Substitutions in an antibody against an anti-sigma factor antagonist

A phenylalanine on a surface loop marks this site on the anti-sigma factor antagonist of a Bacillota bacterium, with acidic loop residues and a helical surface nearby. The binder is an antibody Fv. Every structure here is predicted, and every outcome is calculated from a modelled interface rather than measured.

Target: MDIAIRRKRNALIVSLDGELDLATAAEVKERVDAALAANAKVNHLIWDLEKVGFIDSSGLAVLLGRYKEIQARSGKVIALRALEPVRRVLTMAGMERIMQFADTEEQALAQIGGKR

Starting antibody: VH: QVQLLESGGKLVKPGGSLRLSCAASGFTFRDAAMIWIRQAPGKGLEWISYISGRRGKKIYADSLMGRFTISRDNAKNSLYLQMNSLRTEDTAVYYCARVYFGSDGEVGYDDDSDHWGQGTLVTVSS VL: DIVMTQSPLSLPVTPGEPASISCRSSQSLEDDDGINLLEWYLQKPGQSPQLLIYLVAMRVSGVPDRFSGSGSGTDFTLKISRVEAEDAGVYYCMQIYKSHMTFGGGTKVEIK

A model of the two together, with the target as the first chain:
Amino acid sequence: MDIAIRRKRNALIVSLDGELDLATAAEVKERVDAALAANAKVNHLIWDLEKVGFIDSSGLAVLLGRYKEIQARSGKVIALRALEPVRRVLTMAGMERIMQFADTEEQALAQIGGKR
Amino acid sequence: QVQLLESGGKLVKPGGSLRLSCAASGFTFRDAAMIWIRQAPGKGLEWISYISGRRGKKIYADSLMGRFTISRDNAKNSLYLQMNSLRTEDTAVYYCARVYFGSDGEVGYDDDSDHWGQGTLVTVSS
Amino acid sequence: DIVMTQSPLSLPVTPGEPASISCRSSQSLEDDDGINLLEWYLQKPGQSPQLLIYLVAMRVSGVPDRFSGSGSGTDFTLKISRVEAEDAGVYYCMQIYKSHMTFGGGTKVEIK
Repeated sequence: MDIAIRRKRNALIVSLDGELDLATAAEVKERVDAALAANAKVNHLIWDLEKVGFIDSSGLAVLLGRYKEIQARSGKVIALRALEPVRRVLTMAGMERIMQFADTEEQALAQIGGKR
Repeated sequence: QVQLLESGGKLVKPGGSLRLSCAASGFTFRDAAMIWIRQAPGKGLEWISYISGRRGKKIYADSLMGRFTISRDNAKNSLYLQMNSLRTEDTAVYYCARVYFGSDGEVGYDDDSDHWGQGTLVTVSS
Repeated sequence: DIVMTQSPLSLPVTPGEPASISCRSSQSLEDDDGINLLEWYLQKPGQSPQLLIYLVAMRVSGVPDRFSGSGSGTDFTLKISRVEAEDAGVYYCMQIYKSHMTFGGGTKVEIK
């Protein structure tokens, strides 16, 4: 799993390349938690899922757990570029109740209300 | 339609080796995490190992460490289990399975045989 | 490894009546986010096991709403509100906490 984390304004953008599953979930959780702890002024989280080809229940737990932290910061969670079959898994898991979907980074940033 | 078909199960003597295969079709195999699970006669399910899709990261049950090796060939849509130093307690039906939560476009598909193969019997006996 | 203990081992049920299956783990399945990593499988007679429920309570697509899961920590329950003939089989709980999987011993649901 390749994990790239960057900050833009008050959002953390987490780009994942690989599977978000039993084998990778702990690493993704640790990396994102460390980044959120280091960036107390970040309110929002954007998951860039374009290169994620698979998510299982361990991966869904990672998404849900980070949603709880962002909700505590009064922020939003955005799923950016979630493609099939991942988009379907997220929809079937009811994740649209806790995150919004975006097709471009510009759209994702607009959904969190960030202006430059 | 999704299909998983195990093969290679047979009678082997203790200390022997055996390689199981699982042929996959009807889904994007290279993206799917795959598992091996076994069921000994008259007993419950036991997880053996897990392999991630594209990166091939492997995880094994602690009790089987060092004797079994999971592998995949994404070009051939095939999953493998190499079993070495076989013991009588390894006698079981061995299933390959994909980890999957959605349907392939149809709601209400309730025949879930496409998540698991039919199994292949390995018997370890003198 | 985490030990998963199911009860009852055998559960005869009259069609149309409810069923309840208990699963207990030797240690908490709750991660530091309060999320419990527990699944339920059904193995119908002569068939391979199928996933019914993940993350304690989330039904897989196509699983009837008469199936519901609940619980947290070390104590989990699968309920079937009105058992049908097609629900016969062996039910397994399974944990995936800390990157390992462990199945319970199974509960055989029989139609009387």

Heavy-chain residues carry the prefix H:, light-chain residues carry L:, and target residues have no prefix. Numbering runs sequentially along each chain, not by an antibody scheme. Each mutant is built on and compared with the template, the best design so far.

Q: In CDR-H2, H:Arg54 hydrogen-bonds through its backbone to Glu19. What does H:p.Arg54Asn do?

A: It is predicted to be neutral and is not kept. Asparagine preserves the backbone bond and adds a side-chain bond to Glu19, while light-chain contacts shift. A backbone interaction probably tolerates different side chains.

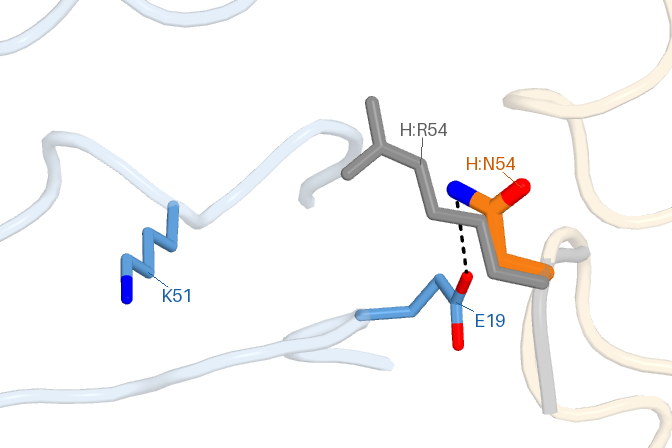
H:p.Arg54Asn is shown near Glu19 and Lys51, with the old side chain gray, the new one orange and target residues blue. The close-ups each come from a single predicted structure, whose polar contacts are dashed; the discussion ignores those that don't recur across predictions.

Q: H:Arg30 in CDR-H1 only grazes Glu19, whereas H:Tyr50 in CDR-H2 hydrogen-bonds to Asp21 and lies against Asp21, Leu22 and Ala23. How does H:p.Arg30His + H:p.Tyr50Ser fare?

A: It ranks far lower and is dropped. The complex cannot be modelled reliably, so its contacts are unknown. Serine is probably too short to replace the tyrosine, but the two substitutions cannot be judged separately.

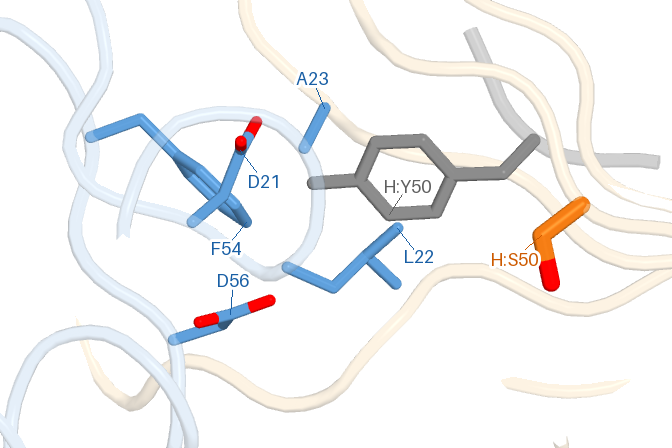
H:p.Tyr50Ser is shown with Asp21, Leu22, Ala23, Phe54 and Asp56.

Q: H:Asp31 in CDR-H1 makes only faint contact with Glu19, Gly53 and Phe54. What follows from H:p.Asp31Val?

A: Predicted affinity is about the same, and the template stays. Valine rests on Gly53, H:Ala32 meets Phe54, and H:Arg54 forms a salt bridge with Glu19. Added contacts evidently need not add up to a better design.

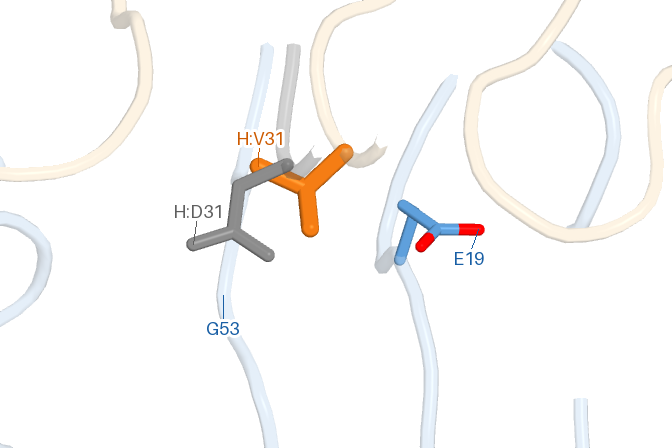
H:p.Asp31Val is shown beside Glu19 and Gly53.

Q: The framework residue L:Tyr54 sits against Ser57 and Leu60 on a target helix. What happens when L:p.Tyr54Phe removes its hydroxyl?

A: The mutant ranks level with the template and is set aside. The ring now touches Leu60 and Ala93, and surrounding contacts are both gained and lost. This suggests that the hydroxyl is dispensable on this largely nonpolar patch.

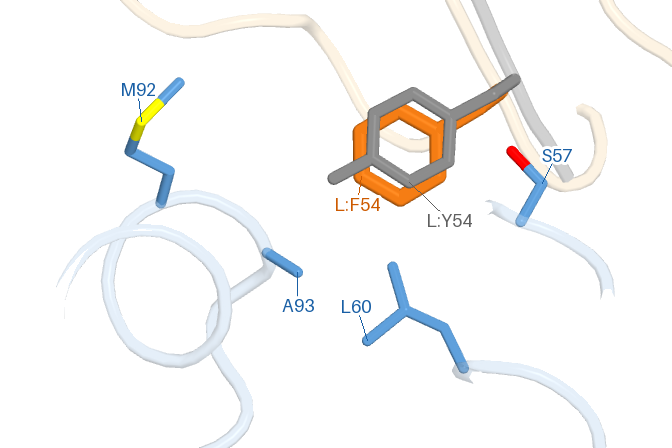
L:p.Tyr54Phe is shown with Ser57, Leu60, Met92 and Ala93.

Q: H:p.Asp31Val + H:p.Tyr50Arg replaces both the aspartate that skims Gly53 and the tyrosine covering Asp21 through Ala23. Where does it rank?

A: Lower, so it is dropped. Valine again meets Gly53, and arginine forms salt bridges with Asp21 and Asp56 while touching Leu22, but H:Ile59 loses its contact with Leu22. Since the valine alone is neutral, arginine is the likely cause. Charge pairs must repay the cost of shedding water, and may not make up for a well-fitted ring.

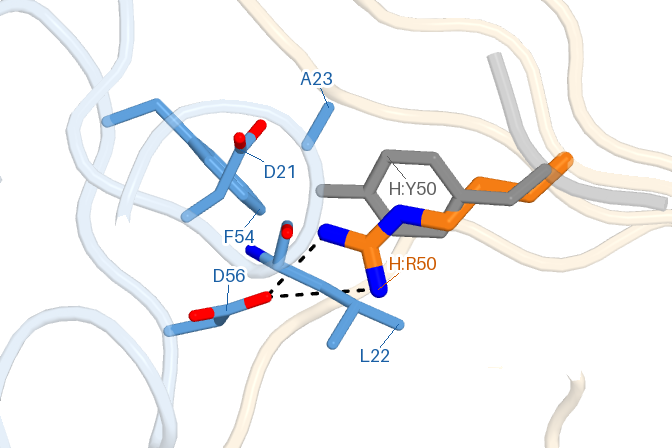
H:p.Tyr50Arg is shown among Asp21, Leu22, Ala23, Phe54 and Asp56.

Q: L:Ser99 in CDR-L3 hydrogen-bonds to the backbone of Leu22. What is the effect of L:p.Ser99Lys?

A: Predicted binding hardly moves, and serine stays. Lysine merely brushes Leu22, Ala23 and Ala26, and H:Lys57 loses its bond to the Ala23 backbone. These hydrogen bonds may be worth little, perhaps because water can replace them.

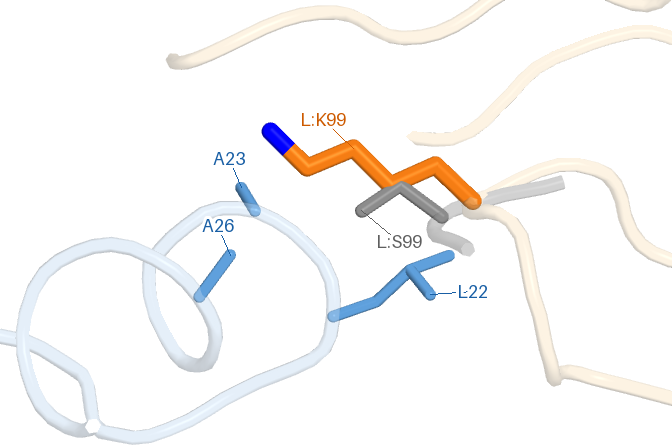
L:p.Ser99Lys is shown near Leu22, Ala23 and Ala26.

Q: H:p.Tyr50Thr puts a small, branched alcohol in place of the ring that contacts Asp21, Leu22 and Ala23. How does it compare?

A: It is predicted to diminish binding and is discarded. Threonine touches only Leu22, and the bond to Asp21 is gone. Among other shifts, H:Ala33 leaves Phe54 and L:Asp33 comes close to the target's like-charged Asp33. Tyrosine seems to offer a combination of reach and flat surface that threonine, serine and arginine lack.

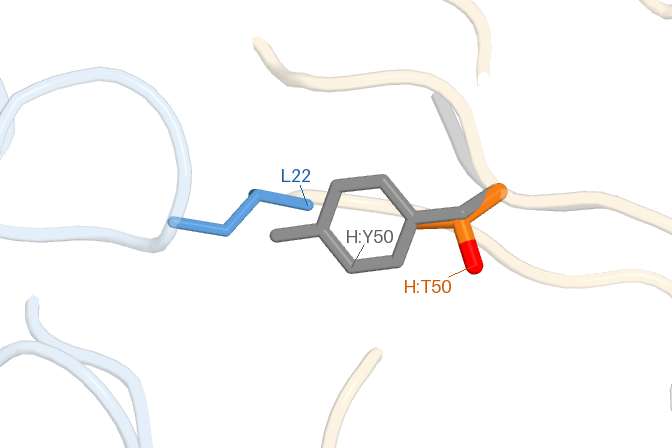
H:p.Tyr50Thr is shown beside Leu22, with the old binder laid onto the new pose.

Q: L:Tyr54 contacts Ser57 and Leu60, and its CDR-L2 neighbor L:Leu55 also touches Ser57. What comes of L:p.Tyr54Trp + L:p.Leu55Tyr?

A: The pair is predicted to be strongly deleterious and is rejected. No dependable binding arrangement emerges. Two larger side chains may crowd the helix, although either one could be responsible.

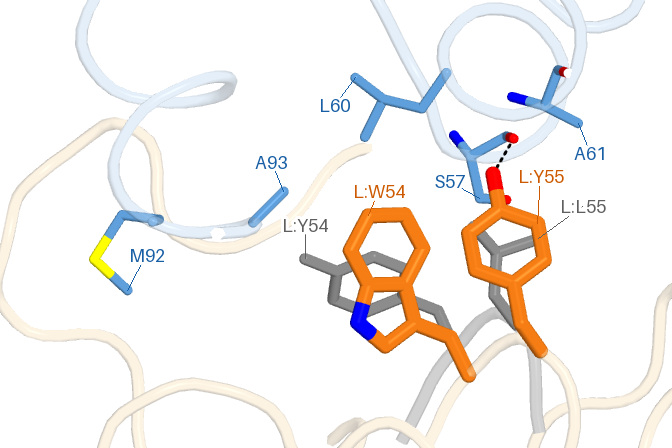
L:p.Tyr54Trp + L:p.Leu55Tyr is shown with Ser57, Leu60, Ala61, Met92 and Ala93.

Q: L:Asp32 in CDR-L1 forms a salt bridge with Lys29. What does lengthening it through L:p.Asp32Glu do?

A: The ranking is essentially unchanged, so the template stands. Glutamate keeps the bridge and lies along Lys29, which also pairs with L:Asp31, while CDR-L2 loses contacts with Ser57 and Ala93. Extra reach with the same charge appears to bring no net advantage.

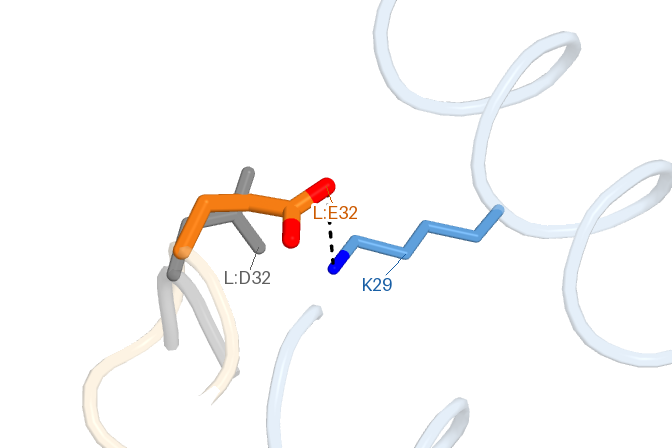
L:p.Asp32Glu is shown beside Lys29.

Q: L:p.Asp32Gln turns the same partner of Lys29 into an uncharged amide. How does this mutant fare?

A: It ranks higher and becomes the template. Glutamine hydrogen-bonds to the target's Asp33, and L:Asp31 takes over the bridge to Lys29. Glutamate has a similar length and also recruits L:Asp31, so the amide probably makes the difference: it can donate a hydrogen bond to an acid that would repel another acid.

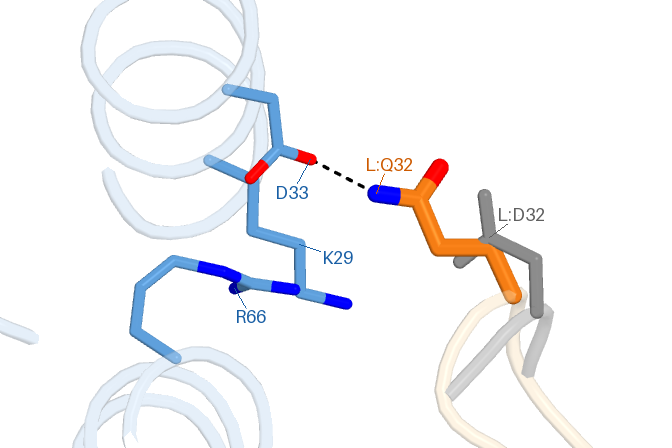
L:p.Asp32Gln is shown with the target's Lys29, Asp33 and Arg66.

Q: H:Ser103 in CDR-H3 scarcely reaches Arg88 and Met92. What results from H:p.Ser103Asp?

A: Predicted affinity stays level, and the mutant is not adopted. Aspartate bonds to Arg88 through its own backbone, while H:Tyr50 loses a hydrogen bond that it makes to Asp56 in this template. The new charge forms no salt bridge, which may be why so little changes.

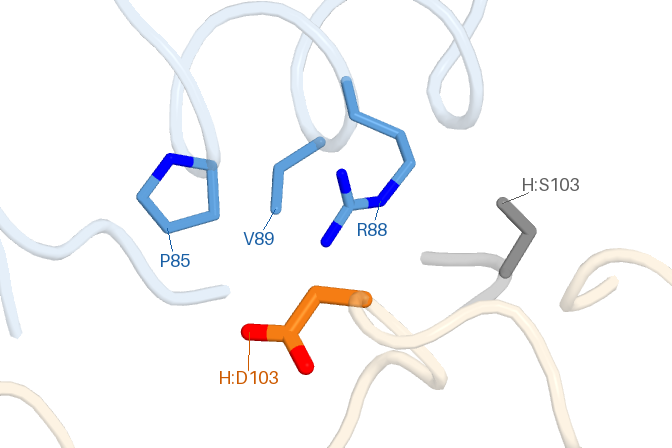
H:p.Ser103Asp is shown with Pro85, Arg88 and Val89, with the old binder laid onto the new pose.

Q: L:Ile96 in CDR-L3 lightly touches Leu22, Ser57 and Ser58, much as H:Ser103 does Arg88 and Met92. What about H:p.Ser103Asp + L:p.Ile96Lys?

A: The pair is predicted to boost binding, and both substitutions join the template. Lysine lies against Leu22 and hydrogen-bonds to Ser57, whereas aspartate just skims Met92. Because the aspartate alone is neutral, lysine probably supplies the gain, though cooperation is possible. Its long hydrocarbon stem suits leucine, and its amino tip suits serine.

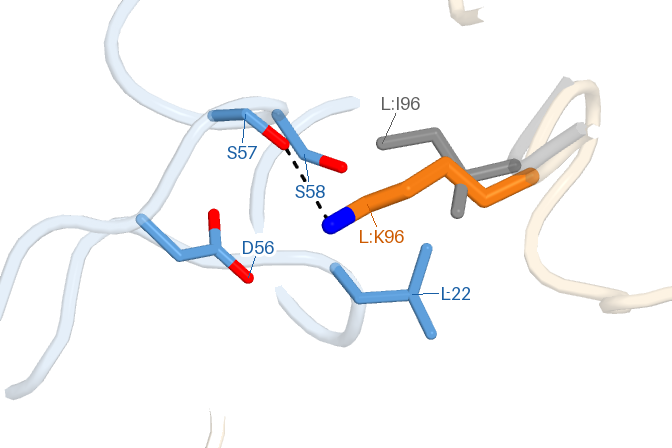
L:p.Ile96Lys is shown with Leu22, Asp56, Ser57 and Ser58.

Q: In CDR-H2, H:Gly53 grazes Glu19 and H:Gly56 has no consistent target contact. How does H:p.Gly53Arg + H:p.Gly56Asn perform?

A: Predicted affinity is far lower, and both glycines stay. The antibody cannot be placed on the target with confidence. The loop may need glycine's small size or its freedom to adopt unusual backbone angles, but which position matters is unresolved.

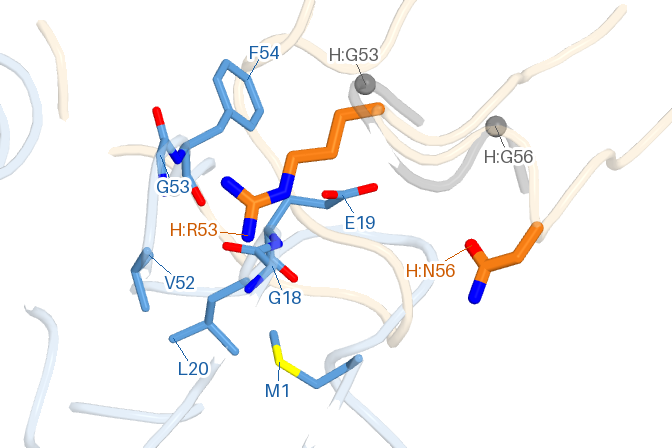
H:p.Gly53Arg + H:p.Gly56Asn is laid onto the earlier design's pose, near target residues including Gly18, Glu19, Gly53 and Phe54.

Q: In the current template, H:Phe101 of CDR-H3 presses against Asp56, Leu60 and Val89. What does H:p.Phe101Leu bring?

A: It is predicted to be beneficial and is carried forward. Leucine contacts Asp56 and Ser57, and L:Met58 gains contact with Ala93. A smaller hydrophobic group may let the neighboring loops settle better, though the contacts alone do not clearly explain the gain.

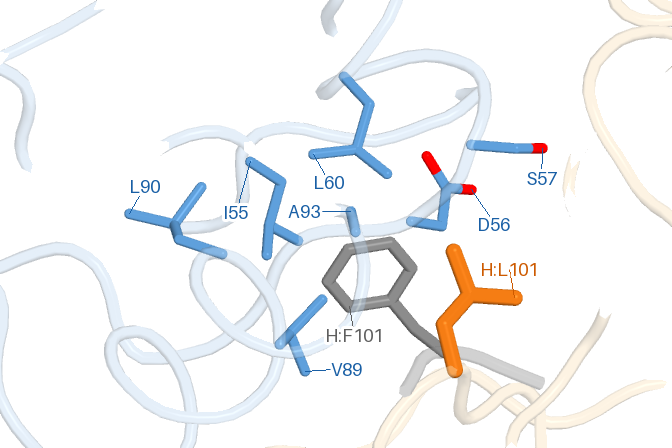
H:p.Phe101Leu is shown among target residues including Asp56, Ser57, Leu60, Val89 and Ala93.

The best design carries H:p.Phe101Leu + H:p.Ser103Asp + L:p.Asp32Gln + L:p.Ile96Lys. It ranks far higher than the starting antibody, and its interface is predicted with confidence.

Final antibody: VH: QVQLLESGGKLVKPGGSLRLSCAASGFTFRDAAMIWIRQAPGKGLEWISYISGRRGKKIYADSLMGRFTISRDNAKNSLYLQMNSLRTEDTAVYYCARVYLGDDGEVGYDDDSDHWGQGTLVTVSS VL: DIVMTQSPLSLPVTPGEPASISCRSSQSLEDQDGINLLEWYLQKPGQSPQLLIYLVAMRVSGVPDRFSGSGSGTDFTLKISRVEAEDAGVYYCMQKYKSHMTFGGGTKVEIK

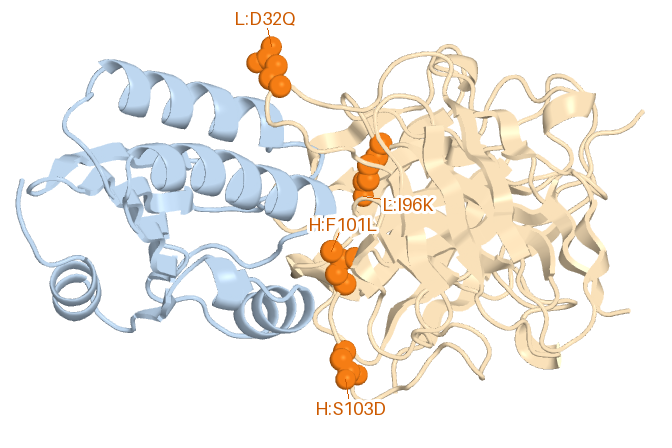
The whole final complex is shown with the target pale blue, the binder pale orange and the side chains that differ from the start as orange spheres.

On the target's loops, the predictions favor nonpolar cover combined with well-placed polar groups. Tyrosine at H:50, bonded to Asp21 and resting on Leu22, is the clearest preference. In the final model, H:Ala33 and H:Val99 cover Phe54, H:Ile59 covers Leu22 and Ala23, and H:Arg55 pairs with Asp2 and Asp17, although no mutant tests these positions.

Toward the helices, the predictions favor leucine over phenylalanine at H:101, a lysine at L:96 spanning Leu22 and Ser57, and tyrosine or phenylalanine at L:54. They prefer an uncharged amide at L:32, with L:Asp31 facing Lys29. Untested support comes from L:Asp33 at Arg66, L:Ile35 at Ala61 and Leu64, and L:Glu39 at Ser57.

Positions H:31, H:54, H:103 and L:99 tolerate the substitutions tried without gaining from them alone. The predictions disfavor a short or positively charged side chain at H:50, enlarging L:54 and L:55 together, and replacing the glycines at H:53 and H:56 together.